Substitutions in a minibinder against a Deinococcus CBS domain protein

The target was a CBS domain-containing protein from Deinococcus, with this sequence: MNVAALMTPSAVTVTPDHSLPDAARLMRVRGIRRLPVLDGSRLVGIVTDRDLREAMPGHLTTLSMWEATTQLAGVSVREVMRRSVVTTTPDADARDAAYTLLHRRIGGMPVVDDAGAVVGMLTVTDLLRDYARAPEAPADRSGVPDAPAQMEAHHE

The starting minibinder had this sequence: MTIEDVIALARLFKKAVDEGRDPEPNLAPELLPPKALARFILEVDGEYNKAWRKGLLSDEEKNALEDMLEDMEQILLRLIQEAARQ

Folding the sequences together gives this model.
């Protein structure tokens, strides 16, 4: 199975000139935790929700929400983005891509085609969705007594 | 998993952080079968986004939950990779 089959297509992106509040709002509205940064069509960086959190520590402790938003409006994505971007390709083997995410200790990476265009994002969540959905072997492994389906019984 | 379950989980993690405790020992995610852990992570991630969009989590609760999810994701990814070598 390759990356194209598992990835989230049509990646949401930002430009280097986006403000931090705009990037944070986009992450919240779209339910995503990382954004590739494009200058035109060129991938120039990546920014994560953690990068935004770490760029704004401490000095916001006494500000109102309005004051914090205004003060951060002057800080751009360019100032906080990571310029060395780990990427994969649509044709890459999904297991190799999973190894890359594990080895680099990252939760996701842009998928870039032969032309250098970002065509999607591959995240650990995408990999887990496939893993959890994958069918068991045709011989049903029925009756595994230590399968812990009961862990879910106390959701309140 | 419900939205209320996710809010309760986020509060549990924030409490551990506030008290200087490691949140991971309370869940012991490496003791779960890998597919059960995967389903748990996916359920939390699904309901978490709803709770966050509705403004039902403080910034600190959101941060604590995200940090724990990232830790569990890495644990599970390691377990999957180890199983693939068999």

All structures and binding changes described here were predicted by computation, and none was measured.

The first step put L32->F/A38->M/R53->K into the starting binder, and the variant was predicted to lose a great deal of affinity. Binder A38 had rested against target Y131, binder R53 had hydrogen-bonded to the backbone of target V29, and loop residue L32 had made no lasting contact. The variant could not be placed reliably on the target. Methionine may have crowded Y131, but no single substitution could be blamed.

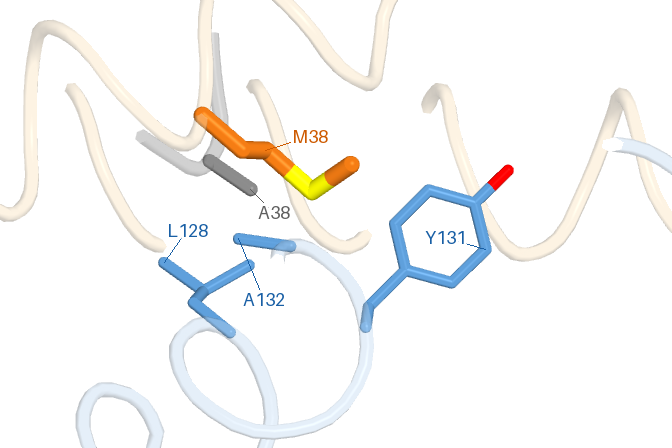
Binder A38->M beside target L128, Y131 and A132, with the old side chain in gray, the new one in orange and target residues in blue. Dashes in these pictures mark polar contacts in a single prediction; the text counts only contacts that most of the models share.

The second step made I80->F in helix 3, and predicted binding was greatly diminished. Phenylalanine lay against target Y131 as isoleucine had, but the binder moved. Its Q74 lost a hydrogen bond to the backbone of target I106, and its L77 and R78 came away from target L101 and L102. The larger, rigid ring probably could not fit without displacing the helix.

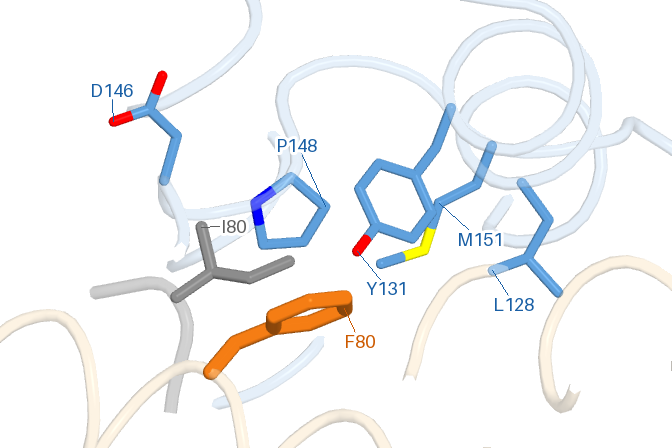
Binder I80->F with target L128, Y131 and nearby residues.

Next came K62->Q, also in helix 3, which improved on the start in predicted affinity. The lysine's salt bridge with target D49 gave way to a glutamine that lay along target R53 and hydrogen-bonded to it. Binder Y48 gained contact with target R33, and binder W52 with target G31 and I32, although binder D67 and E70 lost salt bridges. Removing a positive charge beside an arginine-rich patch plausibly outweighed those losses. This variant became the incumbent.

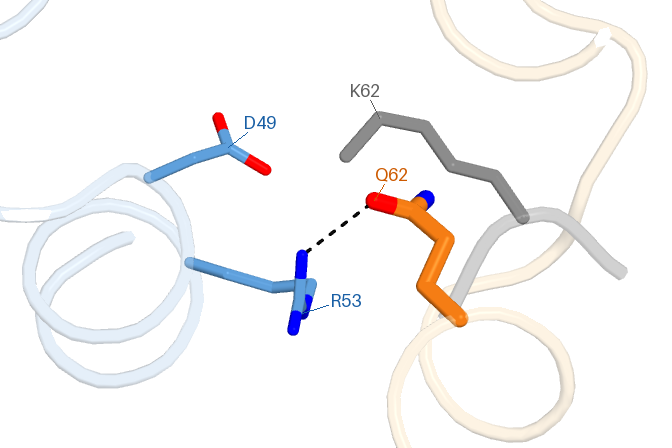
Binder K62->Q with target D49 and R53.

The fourth step, P34->Y in helix 2, was computed to be affinity-neutral. Either ring leaned on target Y131. The binder settled differently, gaining hydrogen bonds that included one from its E73 to target T125, while its A38 left Y131. The gains and losses apparently cancelled, and proline stayed.

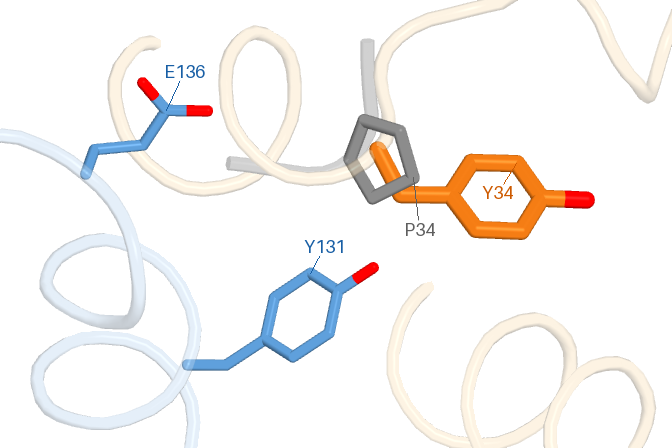
Binder P34->Y with target Y131 and E136.

Placed in the incumbent, L42->V/R53->Q/E73->R shifted predicted binding favorably. In helix 2, the smaller valine kept leucine's contacts with target T125, L128 and R129. Glutamine at binder position 53 held on to target G31 and the backbone of R28 but gave up the hydrogen bond to V29. In helix 3, the new arginine touched target L102 as well as V124, which the glutamate had already reached. Binder N49 also gained a hydrogen bond to the backbone of target G31. This step alone could not apportion the credit, and all three substitutions were carried forward.

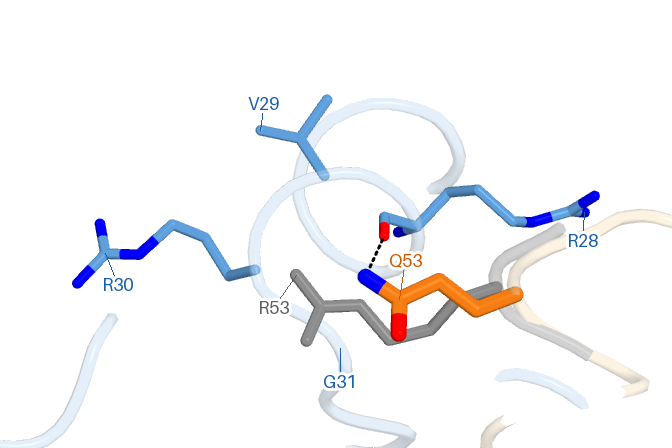
Binder R53->Q with target R28, V29, R30 and G31, the old binder superposed on the new pose.

With E66->H, the modelled grip on the target loosened sharply. This helix 3 glutamate had formed salt bridges with target R50 and R53, despite lying near the like charge of target D49. Histidine still touched those arginines but, being mostly uncharged, could not pair with them in the same way. The binder shifted, separating its I41 from target L128 and breaking the hydrogen bonds from its D45 to target T125 and its W52 to target D49. The acid seemed to help position helix 2 as well as its own helix, and it was retained.

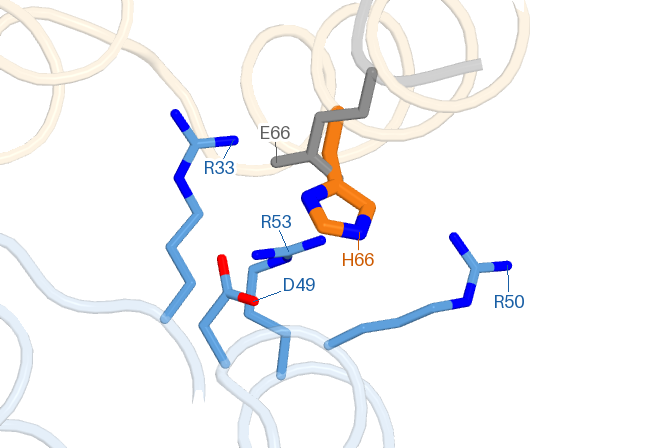
Binder E66->H with target R33, D49, R50 and R53, the old binder superposed on the new pose.

In the seventh step, Q62->M was a neutral change for the predicted affinity of the complex. Methionine lay against target R53 as glutamine had, without the hydrogen bond. That bond therefore looked dispensable, which fitted the idea that the earlier gain came from replacing lysine with an uncharged side chain. The incumbent kept glutamine.

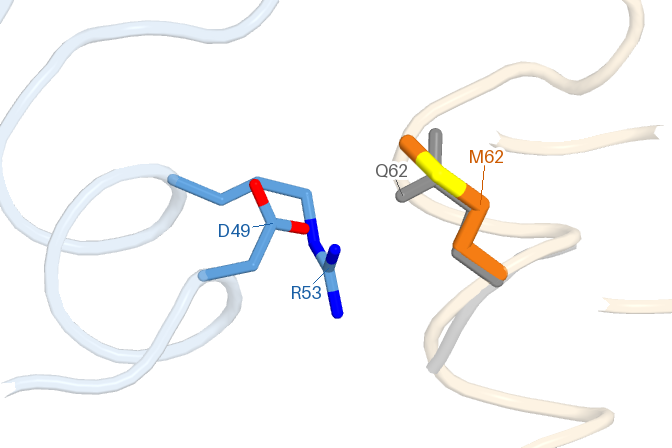
Binder Q62->M with target D49 and R53.

The eighth step made Q81->E, and predicted binding was preserved. Near the end of helix 3, glutamine had only grazed target Y99, whereas glutamate hydrogen-bonded to target H103. The pose changed, bringing binder L77 to H103 and binder P33 and K35 to target E136. These added contacts brought no clear benefit, and the substitution was not kept.

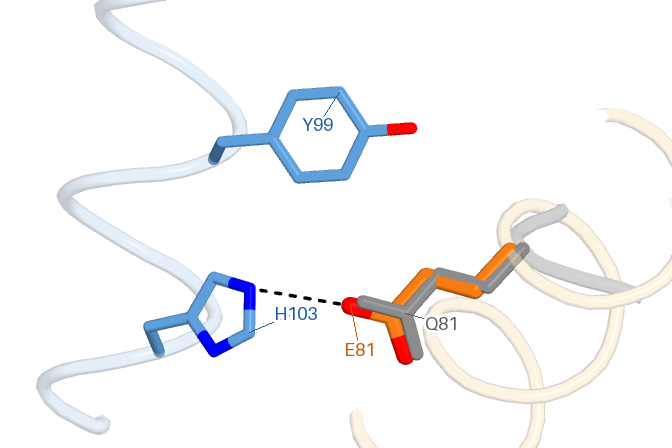
Binder Q81->E with target Y99 and H103, the old binder superposed on the new pose.

The reversion R73->E showed no real departure from the incumbent in computed affinity. Glutamate lay against target L102 and V124 just as arginine did. Since opposite charges served about equally, these hydrophobic neighbors probably made use of the aliphatic stem of the side chain. Arginine stayed, though it now seemed unlikely to explain the gain in the fifth step.

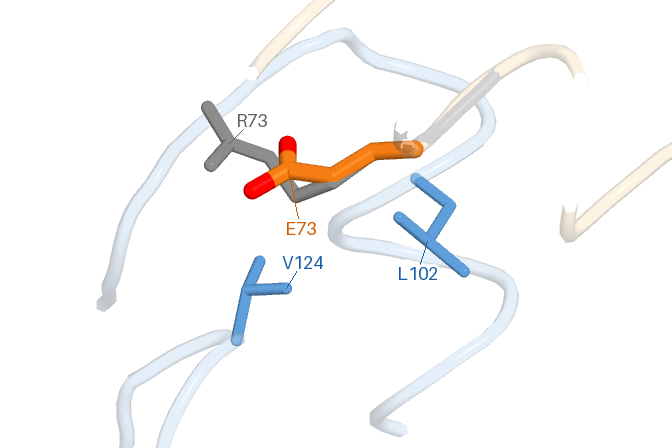
Binder R73->E with target L102 and V124, the old binder superposed on the new pose.

The tenth step, N63->D in helix 3, was predicted to be affinity-neutral. Asparagine had touched target R50 and hydrogen-bonded to target R53, and aspartate formed salt bridges with both. With binder E66 already pairing with those arginines, another acid may have gained only enough to pay for its desolvation and for repulsion from its neighbor. The incumbent was unchanged.

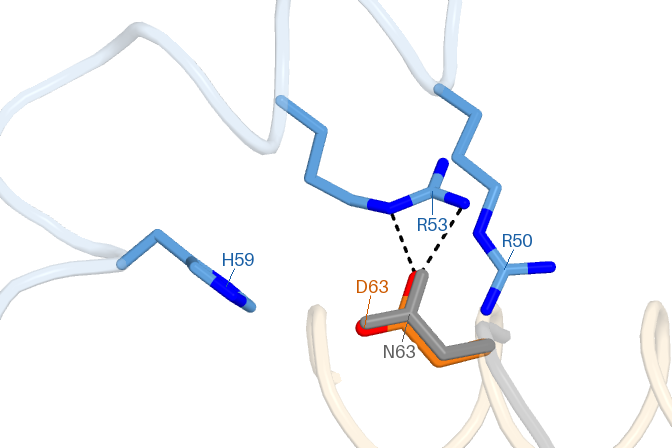
Binder N63->D with target R50, R53 and H59.

Introduced into the incumbent, K35->F shifted predicted binding unfavorably. From the start of helix 2, lysine had stretched along target Y131, A132, A134 and E136, hydrogen-bonding to the backbone of Y131 and A134. Phenylalanine merely brushed Y131 and A132. Backbone carbonyls are exposed where a helix ends, as the target's did here, and they probably suited a flexible, positive hydrogen-bond donor better than a nonpolar ring. Lysine stayed.

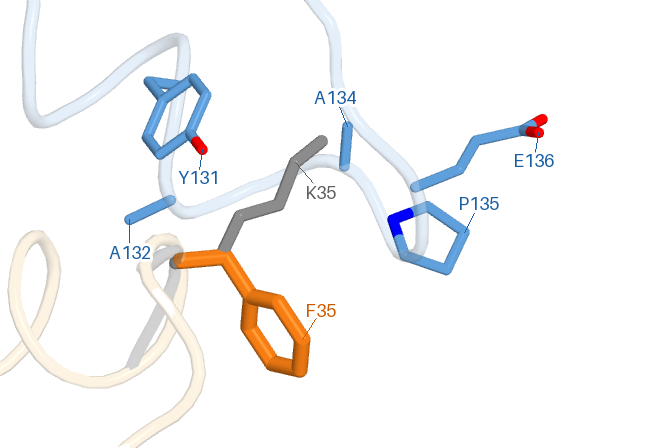
Binder K35->F with target Y131, A132, A134, P135 and E136.

With the reversion Q53->R, the binder's modelled grip neither tightened nor loosened. Arginine regained the hydrogen bond to the backbone of target V29 while keeping glutamine's contacts with R28 and G31, and the backbone of binder K35 and A36 bonded to target E136. Glutamine was retained. With the reversions at 53 and 73 each neutral, L42->V became the likeliest source of the fifth step's gain, although it was never tested alone.

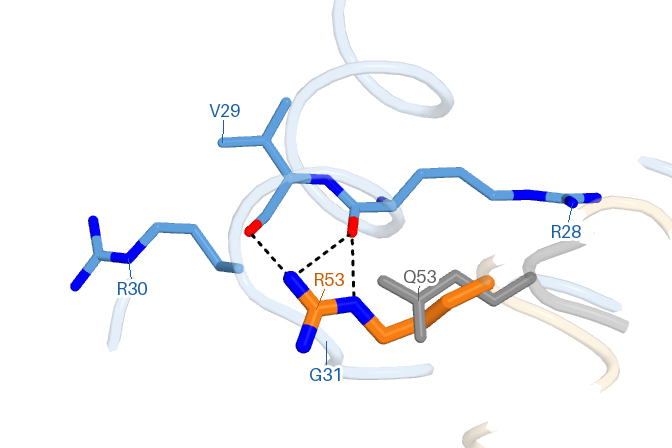
Binder Q53->R with target R28, V29, R30 and G31.

The thirteenth step, V42->I/E66->Y/I80->L, strongly reduced the predicted affinity of the complex. Isoleucine at 42 kept target L128 and R129 but lost T125, and leucine at 80 still met target Y131. Tyrosine at 66 surrendered the salt bridges to target R50 and R53 and only skimmed R34 and R50. As the binder moved, its N49 and W52 lost hydrogen bonds to target R33 and D49. The missing glutamate was the natural suspect, but the other substitutions could have contributed, and none was kept.

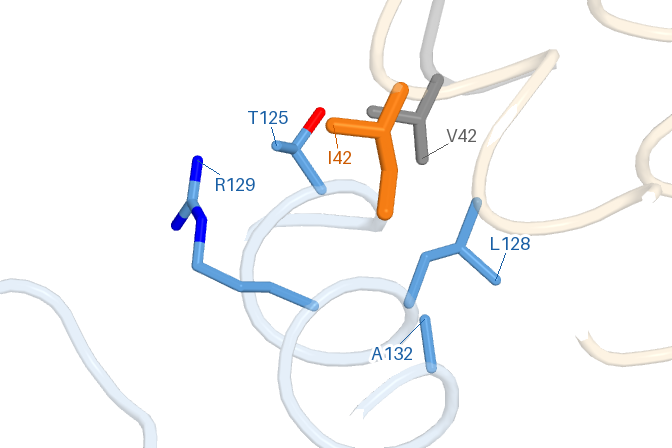
Binder V42->I with target T125, L128, R129 and A132.

The next step made E66->Y alone, and predicted binding was again greatly diminished. The ring lay against target R33 and R50, with no charge to replace the salt bridges. The binder shifted and, as with histidine, its I41, D45 and W52 lost their hold on target L128, T125 and D49. This substitution was thus enough for a large loss, which left the effects of V42->I and I80->L unresolved.

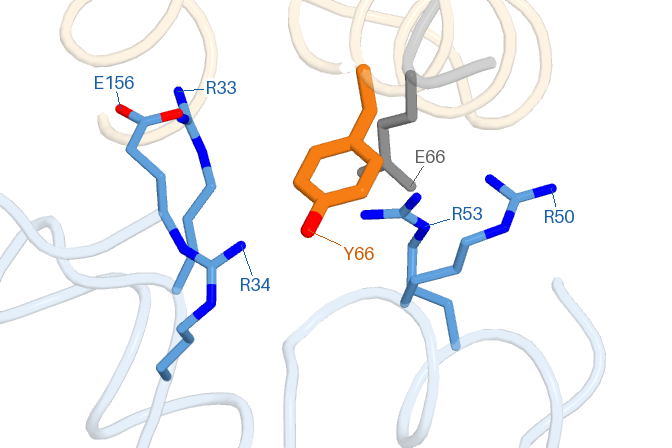
Binder E66->Y with target R33, R34, R50 and R53.

The combination I41->T/E66->P/L77->R brought a steep decline from the incumbent in computed affinity. Threonine still touched target L128, as isoleucine had. Proline lost the glutamate's salt bridges, made no persistent contact and may also have distorted helix 3. Arginine at 77 kept leucine's contact with target L102, lost Y99 and put a positive charge near target R105. The pose moved, and binder W52 lost its contact with target I32 and its hydrogen bond to D49. Losing E66 could have accounted for much of this, so the other two substitutions could not be judged separately.

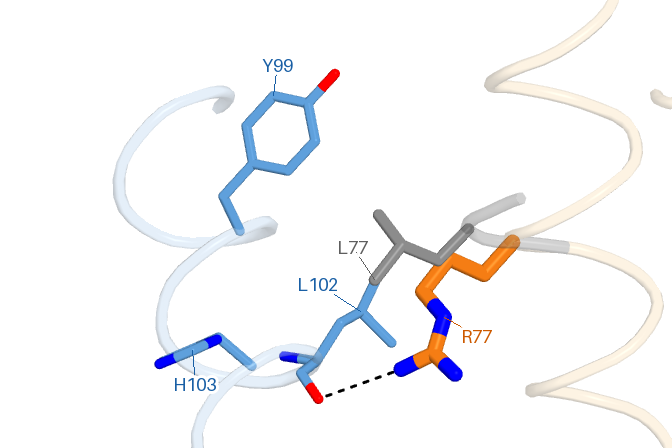
Binder L77->R with target Y99, L102 and H103.

The sixteenth step, P33->R in the binder loop before helix 2, was predicted to enhance affinity. Neither residue made a lasting contact with the target, so direct interactions did not explain the result. Elsewhere, binder A38 came against target L128 and binder E66 against target R50. Freeing the loop from proline may have let the helices seat better, but that was conjecture. The variant became the incumbent.

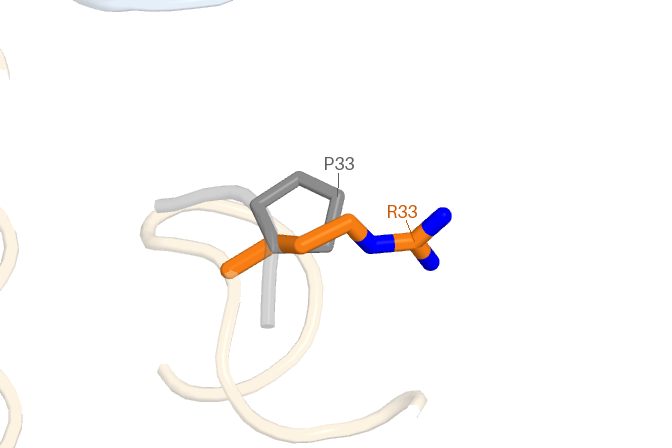
Binder P33->R, the old binder superposed on the new pose, with no target residue near enough to be drawn.

Placed in this incumbent, K35->R left predicted binding about where it was. Lysine had touched target Y131 and hydrogen-bonded to the backbone of A134. Arginine bonded to the backbone of Y131 and P135 and extended along the target loop to E136. Set beside the phenylalanine result, this suggested that either long, positive donor would serve. Lysine remained.

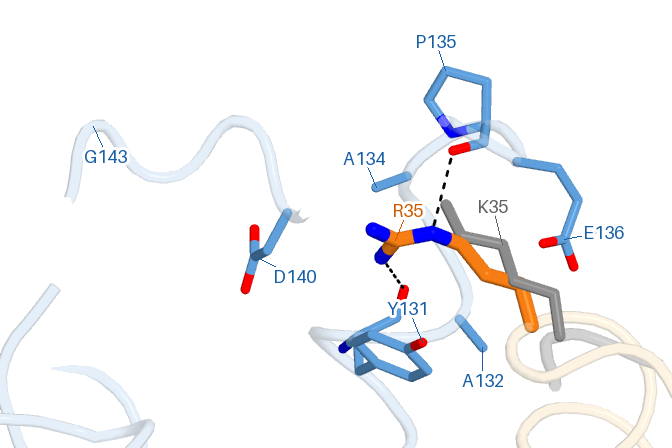
Binder K35->R with target Y131, A132, A134, P135 and E136.

With Q81->K, the modelled grip was essentially unchanged. Glutamine's glancing contact with target Y99 was exchanged for an equally light one with H103, which binder L77 also reached. Neutral, acidic and basic residues had now performed alike at 81, as might be expected at the rim of an interface, and glutamine stayed.

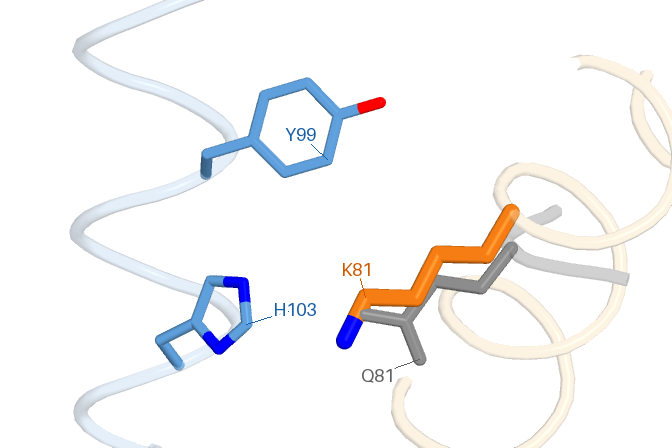
Binder Q81->K with target Y99 and H103.

The best design overall was the incumbent from the sixteenth step, carrying P33->R/L42->V/R53->Q/K62->Q/E73->R. It was predicted to bind far better than the start, with a confidently modelled interface, and had this sequence: MTIEDVIALARLFKKAVDEGRDPEPNLAPELLRPKALARFIVEVDGEYNKAWQKGLLSDEEQNALEDMLEDMRQILLRLIQEAARQ

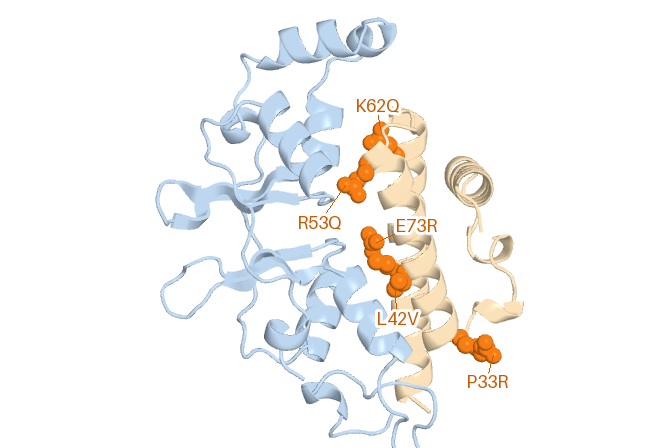
The whole final complex, with the target in pale blue, the binder in pale orange and the side chains that differ from the start as orange spheres.

The predictions favored a binder that met the target's arginines with well-placed acids. The clearest case was glutamate at 66, facing target R50 and R53, since every variant that replaced it fared far worse. Binder D67 also paired with target R50, and binder D45 with target R33, while binder W52 lay across target M27, R28, G31, I32 and R33 and hydrogen-bonded to D49. Those three binder positions were never varied, so their importance rested on the modelled structure alone. At nearby binder position 62, uncharged glutamine or methionine was preferable to lysine, and an extra acid at 63 added nothing evident.

On the target's hydrophobic surface, formed by Y99, L102, V124, L128 and Y131, the favored design used aliphatic side chains at A38, I41, V42, L76, L77 and I80, with valine probably preferable to leucine at 42. The predictions also favored lysine or arginine at binder position 35, to reach the target backbone around Y131 to P135, and arginine over proline at binder position 33. Binder positions 34, 53, 73 and 81 tolerated the single substitutions tried. The changes to avoid, on this computed evidence, were removing the acid at 66, placing a bulky ring at 80 and trading the donor at 35 for a nonpolar ring.